# Substitutions in a minibinder against aegerolysin

The target, aegerolysin from Enterobacterales: MAYAQWAEIKIVVAEGQSVSIRNASHDSGKFYKLGNKDQELSPDRINAMVITSSSTADEATICACGRSDAAVGTEGSFVMYNGPEKIGRFYWDCPWGKKTNKKEYTSASNKYVVQVEGGNVDSGALGNITLTVVKIR

The starting binder, 76 residues long: QRLAFLNQIVQALGANFADLRLRREFERRARRALKEIARRSGGSDSQAELRAAIRIIQRLRRELEREEERERRRRQ

Predicted complex (target, then binder):
């Protein structure tokens, strides 16, 4: 029953660009290594991520959950960039208890479109989210 | 909804054309390709189908942009 509050945010980068992560932070909970909620990752490790649109390596997942030693969920955000260009910010809140979850994408550029799919916005785990990023100009 | 997203992409990429004839041709070919993908997939809504659709739209966009550039050069 450990880590009942979690989110796994997959970023899919369509052709012709790369996406890097900046300003990853959590107001509650922690980031973790995909497949192992006990292996905490620092925000610095998340901020080192680069997803490059190539024929084969065009996605990666940011994982966040509560802490096993406290009644806390996961809340945080990160910002997507392409080089110096800010694409947008993704925010989530998956609170502990029987409270509703939140997810929010805020665009910073009309040169990109981003689709947000998935995520349970009722109670329980926020679950799997996919952000599909497409450069249009 | 993925179809709405794909239509948004088609509209946004189409707006990049200065030549209205090429914009209309791009939108026509792109929408036809999306209908064919949906027909062949039997209504599948997978991430793989979304990526394939985006890839096809971008190839069509690049093809017609090259034609637009050739026409622009001929008019100089």
């Amino acid at each position: 029953m450990a880590y009942a509050q979690w989110a796994e945010i997959k970023i899919v980068v369509a052709e012709g660009q790369s996406v890097s992560i900046r300003n990853a932070s959590h107001d509650s909970g922690k980031f973790y290594k995909l497949g192992n909620k006990d292996q905490e990752l620092s925000p610095d490790r998340i901020n080192a991520m680069v997803i490059t649109s190539s024929s084969t390596a065009d996605e990666a997942t940011i994982c966040a959950c509560g802490r096993s030693d406290a009644a806390v969920g996961t809340e945080g955000s990160f910002v997507m960039y392409n080089g110096p260009e800010k694409i947008g910010r993704f925010y989530w809140d998956c609170p502990w208890g029987k409270k509703t979850n939140k997810k929010e994408y805020t665009s910073a550029s009309n040169k990109y479109v981003v689709q947000v799919e998935g995520g349970n916005v009722d109670s329980g785990a926020l679950g799997n989210i996919t952000l599909t990023v497409v450069k249009i100009r | 909804q993925r179809l709405a997203f794909l239509n948004q992409i088609v509209q946004a990429l189409g707006a990049n054309f200065a030549d209205l004839r090429l914009r209309r041709e791009f939108e026509r070919r792109a929408r036809r390709a999306l209908k064919e993908i949906a027909r062949r997939s039997g209504g599948s809504d997978s991430q793989a189908e979304l990526r394939a659709a985006i890839r096809i739209i971008q190839r069509l966009r690049r093809e017609l942009e090259r034609e637009e550039e050739r026409e622009r050069r001929r008019r100089q």

The site was a stretch of strands and adjoining loops. The binder's helix 1 lay across target residues Val113 to Glu117 and Thr132 to Arg137, while helix 3 reached the target's Val12, Glu15, Asp58 and Glu59. All structures and effects described here are a model's predictions, unverified by experiment.

Each design was made from, and compared with, the best so far, called the reference. Substitutions were carried forward only when a design became the new reference.

## The Arg137 loop and the acidic patch

Ala12→Glu, in helix 1, was predicted to strengthen binding. Alanine had touched only the target's Ile136. Glutamate kept that contact and added a salt bridge to the target's Arg137, along with a hydrogen bond from its own backbone. A long acidic side chain seemed well matched to this basic neighbor, and the design became the reference.

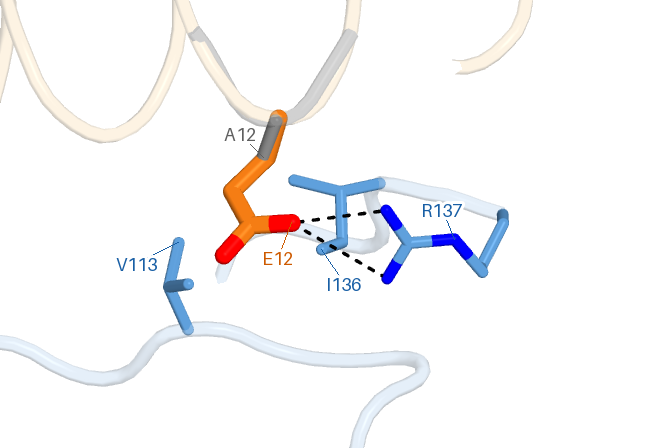
Ala12→Glu near the target's Ile136 and Arg137, with the old side chain gray, the new one orange and target residues blue. The close-ups each come from a single predicted structure, whose polar contacts are dashed; the text counts only contacts that most of the models share.

Gln1→Asn with Arg51→Lys was favored by the calculation, and both were kept. Residue 1, in the opening loop, still hydrogen-bonded through its backbone to the target's Gln115. In helix 3, lysine rested on the target's Val12 and paired with its Asp58 and Glu59, as arginine had. These unchanged contacts did not explain the gain.

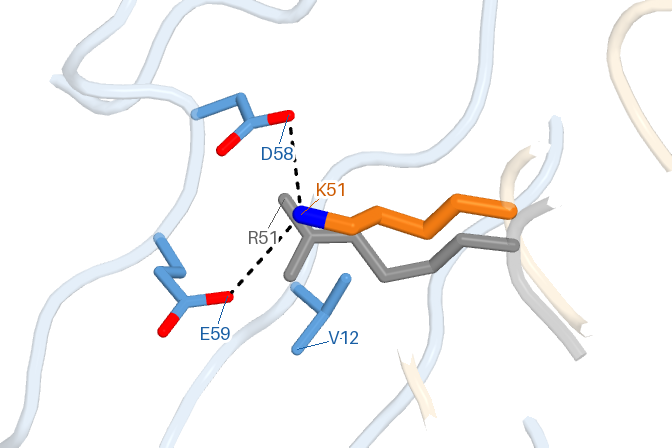
Arg51→Lys beside the target's Val12, Asp58 and Glu59.

Glu12→Asp made the binder less likely to bind, by the model. Aspartate still met the target's Ile136, but the salt bridge to Arg137 disappeared, as did the hydrogen bond from the binder's Asn16 to that arginine. One carbon shorter, the side chain probably could not deliver its charge.

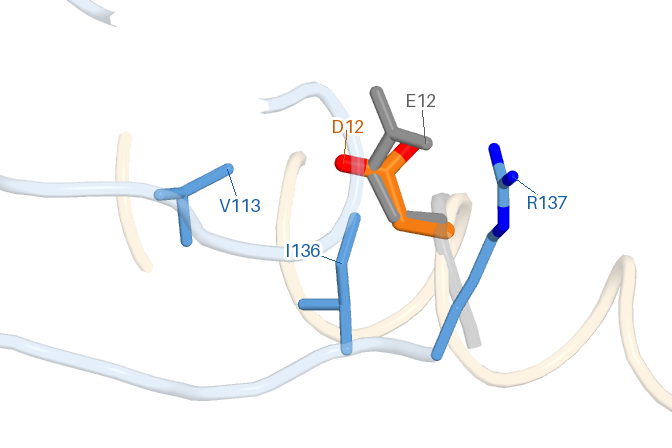
Glu12→Asp with the target's Ile136 and Arg137.

Glu12→Val was predicted to weaken binding greatly. Valine also kept the Ile136 contact and lost the salt bridge, and the binder's Asn16 now touched Arg137 without hydrogen-bonding to it. Valine carries no charge, and its branching suits helices poorly, which may explain the steeper loss.

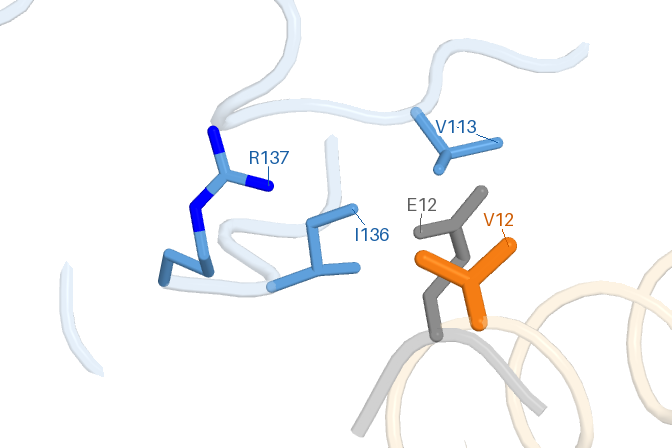
Glu12→Val with the target's Ile136 and Arg137.

## Around Ile136 and the central strands

Leu13→Arg, in helix 1, was strongly disfavored by the calculation. Leucine had nestled against the target's Ile136. Arginine did too, adding a salt bridge to the target's Glu15 and a hydrogen bond to its Lys135 backbone. However, the binder's Arg62 and Gln58 lost those same partners. The new bonds apparently just replaced existing ones, while putting a charge in a hydrophobic spot.

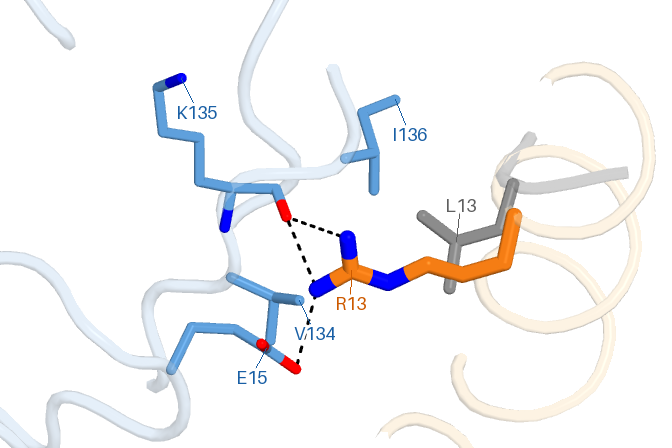
Leu13→Arg among the target's Glu15, Lys135 and Ile136.

With Phe5→Asn and Gln47→Asp, the binder was far less likely to bind, by the model. In helix 1, the ring had covered the target's Val113, Gln115, Thr132 and Val134, whereas asparagine offered only hydrogen bonds to Gln115 and Glu117. Position 47, in helix 3, had been marginal; aspartate paired with the target's Lys10 but sat near its like-charged Glu59. Lost hydrophobic cover and charge repulsion could both have contributed.

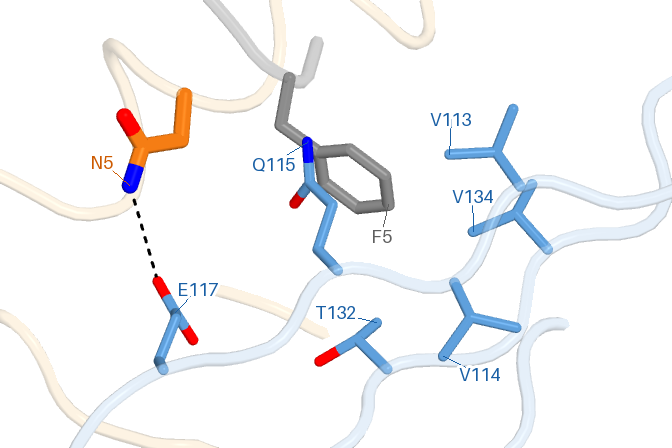
Phe5→Asn over the target's Val113, Gln115, Glu117, Thr132 and Val134.

Leu13→Arg with Gln58→Phe was predicted to weaken binding. Arginine touched the target's Ile136 and hydrogen-bonded to its backbone. In helix 3, phenylalanine gave up glutamine's bond to the target's Lys135 backbone and lay against Glu15 and Val134. The loss was smaller than with Arg13 alone, perhaps because the ring restored some hydrophobic contact.

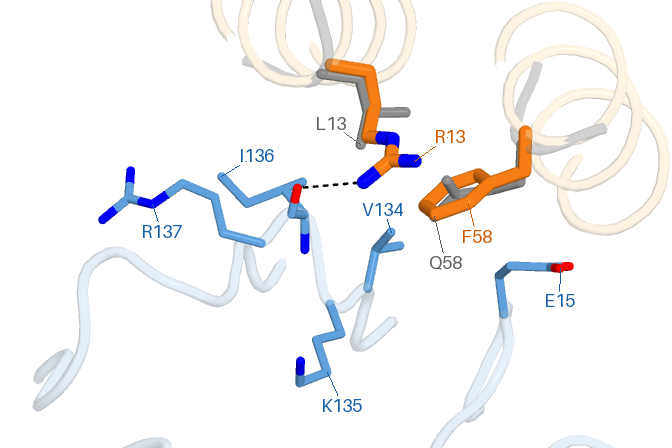
Gln58→Phe and Leu13→Arg near the target's Glu15, Val134 and Ile136.

## The binder's N terminus and helix 3

Asn1→Thr left predicted binding about the same, so asparagine stayed. Both residues bonded to the target's Gln115 through their backbone, which needs no particular side chain.

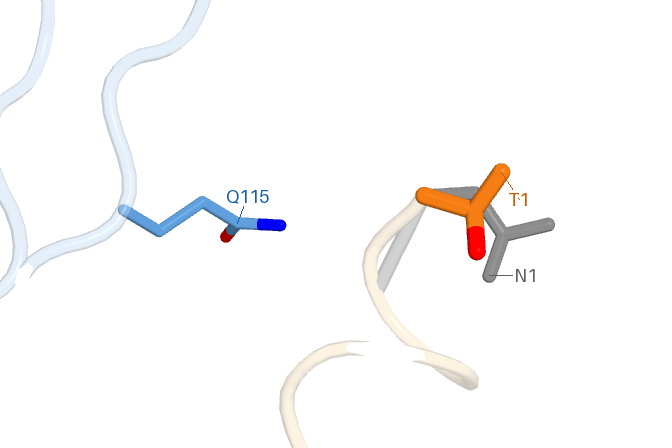
Asn1→Thr beside the target's Gln115.

Arg61→Tyr, in helix 3, was favored by the calculation and gave the new reference. Neither side chain made lasting contact with the target. Elsewhere, the binder's Phe5 gained the target's Val114, Arg59 paired with the target's Glu15, and Gln58 moved its hydrogen bond from the Lys135 backbone to that of Glu15. The binder's Ile54 left the target's Ala14. The benefit was presumably indirect, perhaps a change in how the helices sat.

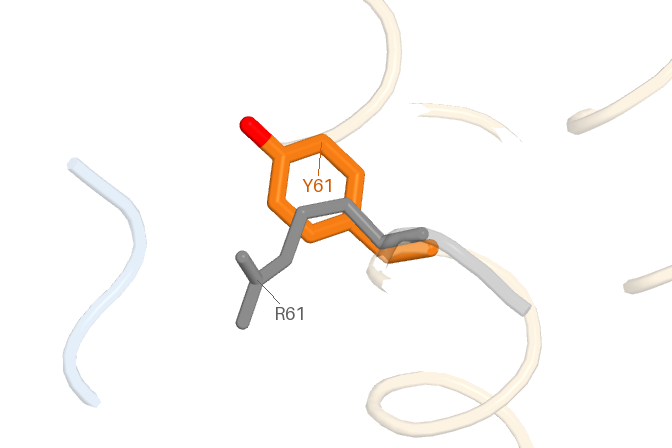
Arg61→Tyr, with no target residue near enough to be drawn.

Asn1→Thr combined with Arg2→Glu was disfavored by the calculation. Residue 1 kept its backbone bond, but at the start of helix 1, arginine's salt bridge to the target's Glu117 gave way to two neighboring negative charges. Since threonine alone had been neutral in the previous reference, the charge reversal was the likelier cause.

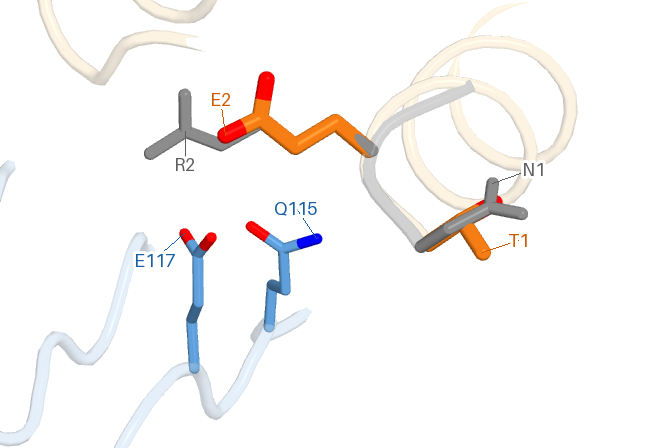
Arg2→Glu and Asn1→Thr near the target's Gln115 and Glu117.

## The helix 1 face and the charged rim

Leu13→Phe with Arg59→Ser made no appreciable difference to predicted binding, and neither was kept. The new ring retained the target's Ile136 and reached Val134, although the binder's Phe5 lost Val114 and Val134. Serine, in helix 3, gave up the salt bridge to the target's Glu15. A large hydrophobic residue seemed acceptable at 13, though opposing effects could have canceled.

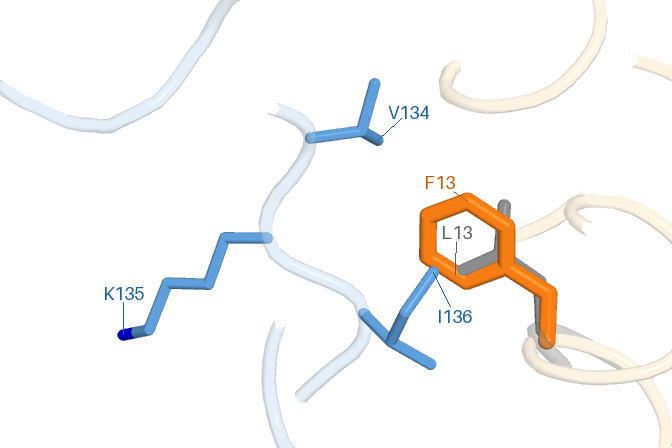
Leu13→Phe beside the target's Val134 and Ile136.

Phe5→Ser was predicted to weaken binding sharply. Phenylalanine had spanned the target's Val113, Val114, Gln115, Thr132 and Val134; serine reached only Gln115. The binder's Asn1 and Glu12 also lost their backbone hydrogen bonds. Changed on its own, the ring appeared to be an anchor for much of helix 1.

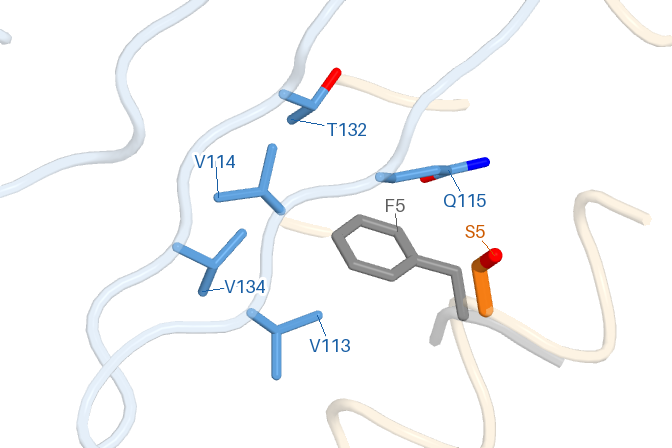
Phe5→Ser over the target's Val113, Val114, Gln115, Thr132 and Val134.

Ala15→Trp, in helix 1, left the binder less likely to bind, by the model. Tryptophan, like alanine, only grazed the target's Arg137, while the binder's Arg55 and Arg59 lost their salt bridges to the target's Glu15. The added bulk gained nothing locally and may have shifted the binder.

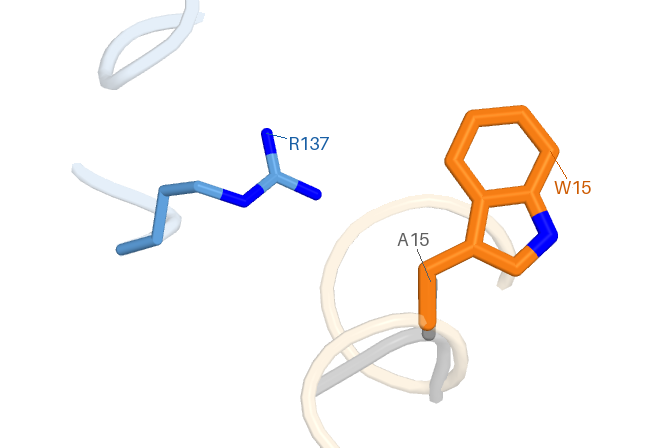
Ala15→Trp near the target's Arg137.

The calculation was essentially indifferent to Lys51→Arg, and lysine stayed. Both side chains lay on the target's Val12 and paired with its Asp58 and Glu59, so either long, positive residue seemed to serve. This hinted that the earlier paired gain owed more to Gln1→Asn, although the reference had since changed.

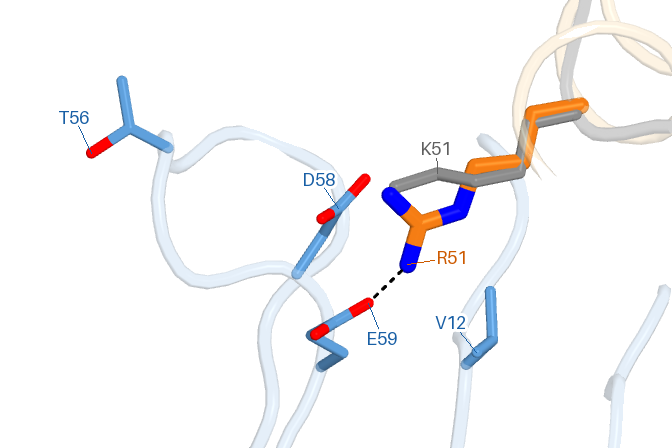
Lys51→Arg beside the target's Val12, Asp58 and Glu59.

Arg59→Asn also had little effect on predicted binding and was not adopted. A salt bridge to the target's Glu15 dwindled to a slight touch. The binder's Arg55 and Arg62 paired with the same glutamate, which probably made this bridge dispensable.

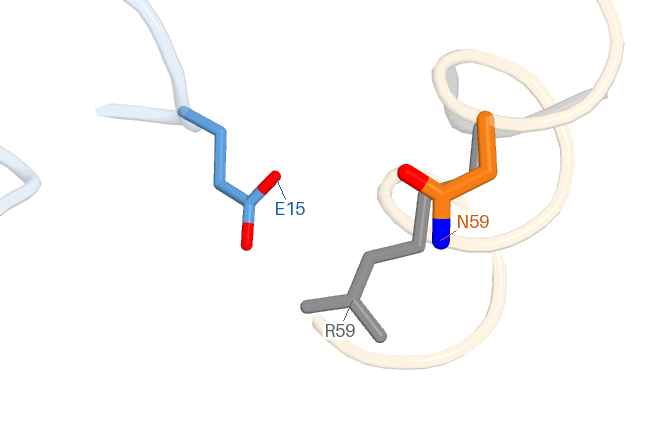
Arg59→Asn near the target's Glu15.

Arg2→Glu with Phe5→Leu was heavily disfavored by the calculation. Glutamate again faced the target's Glu117 in place of a salt bridge, and leucine kept only Gln115 of the ring's partners. The loss exceeded that of the other Glu2 design, suggesting that a smaller hydrophobic side chain could not replace the broad ring.

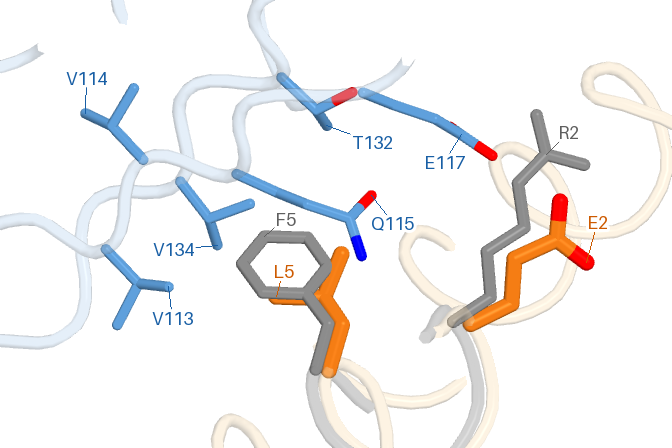
Phe5→Leu and Arg2→Glu near the target's Val113, Gln115, Glu117 and Val134.

Leu13→Gln together with Arg62→Ala was predicted to weaken binding. Glutamine still met the target's Ile136, but with a polar side chain. Alanine, in helix 3, lost the salt bridge to the target's Glu15, and the binder's Gln58 lost its bond to that residue's backbone. Either substitution could have been responsible.

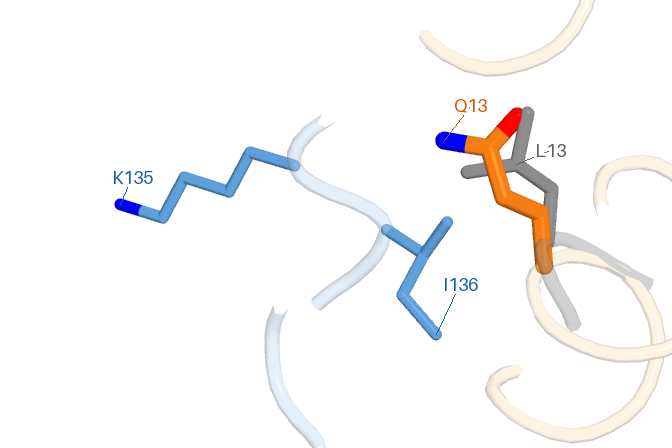
Leu13→Gln beside the target's Lys135 and Ile136.

After Leu13→Val, the binder was much less likely to bind, by the model. Contact with the target's Ile136 remained, but the binder's Phe5, Gln8 and Arg59 lost the target's Val114, Val113 and Glu15, respectively. Valine is hydrophobic, yet was probably too short and branched to hold the helix as leucine had.

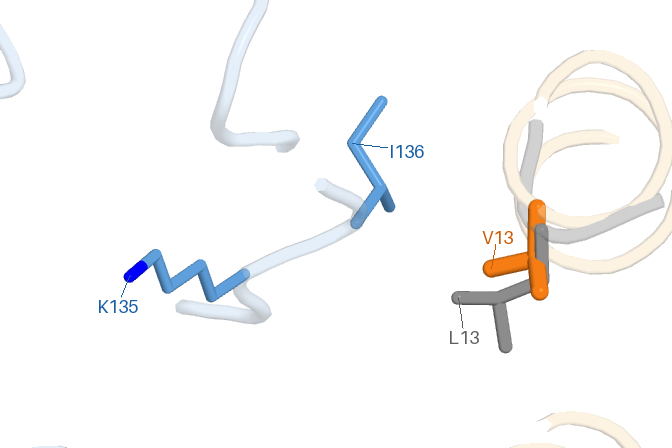
Leu13→Val beside the target's Lys135 and Ile136.

## What the target wants from a binder

The best design carried Gln1→Asn, Ala12→Glu, Arg51→Lys and Arg61→Tyr. Its interface was modeled with confidence, and it was predicted to bind far better than the start.

Its sequence: NRLAFLNQIVQELGANFADLRLRREFERRARRALKEIARRSGGSDSQAELKAAIRIIQRLYRELEREEERERRRRQ

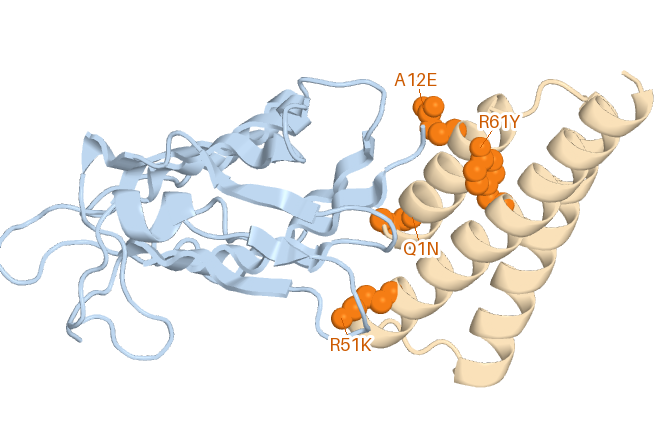
The final complex, with the target pale blue, the binder pale orange and side chains that differ from the start as orange spheres.

The predictions favored a hydrophobic center: phenylalanine at binder position 5 across the target's strands, and leucine, or possibly phenylalanine, at 13 against the target's Ile136. The binder's Ile9 and Ile54 also met the target's Val134, but were never varied.

Around that center, they favored complementary charges: arginine at binder position 2 for Glu117, glutamate at 12 for Arg137, and lysine or arginine at 51 for Asp58 and Glu59. Helix 3 arginines surrounded the target's Glu15, though the one at 59 was expendable. Tyrosine was favored at 61 despite lying off the interface.

The calculation argued against smaller or polar residues at binder position 5, arginine or valine at 13, aspartate or valine at 12, tryptophan at 15, and probably an acid facing the target's Glu117.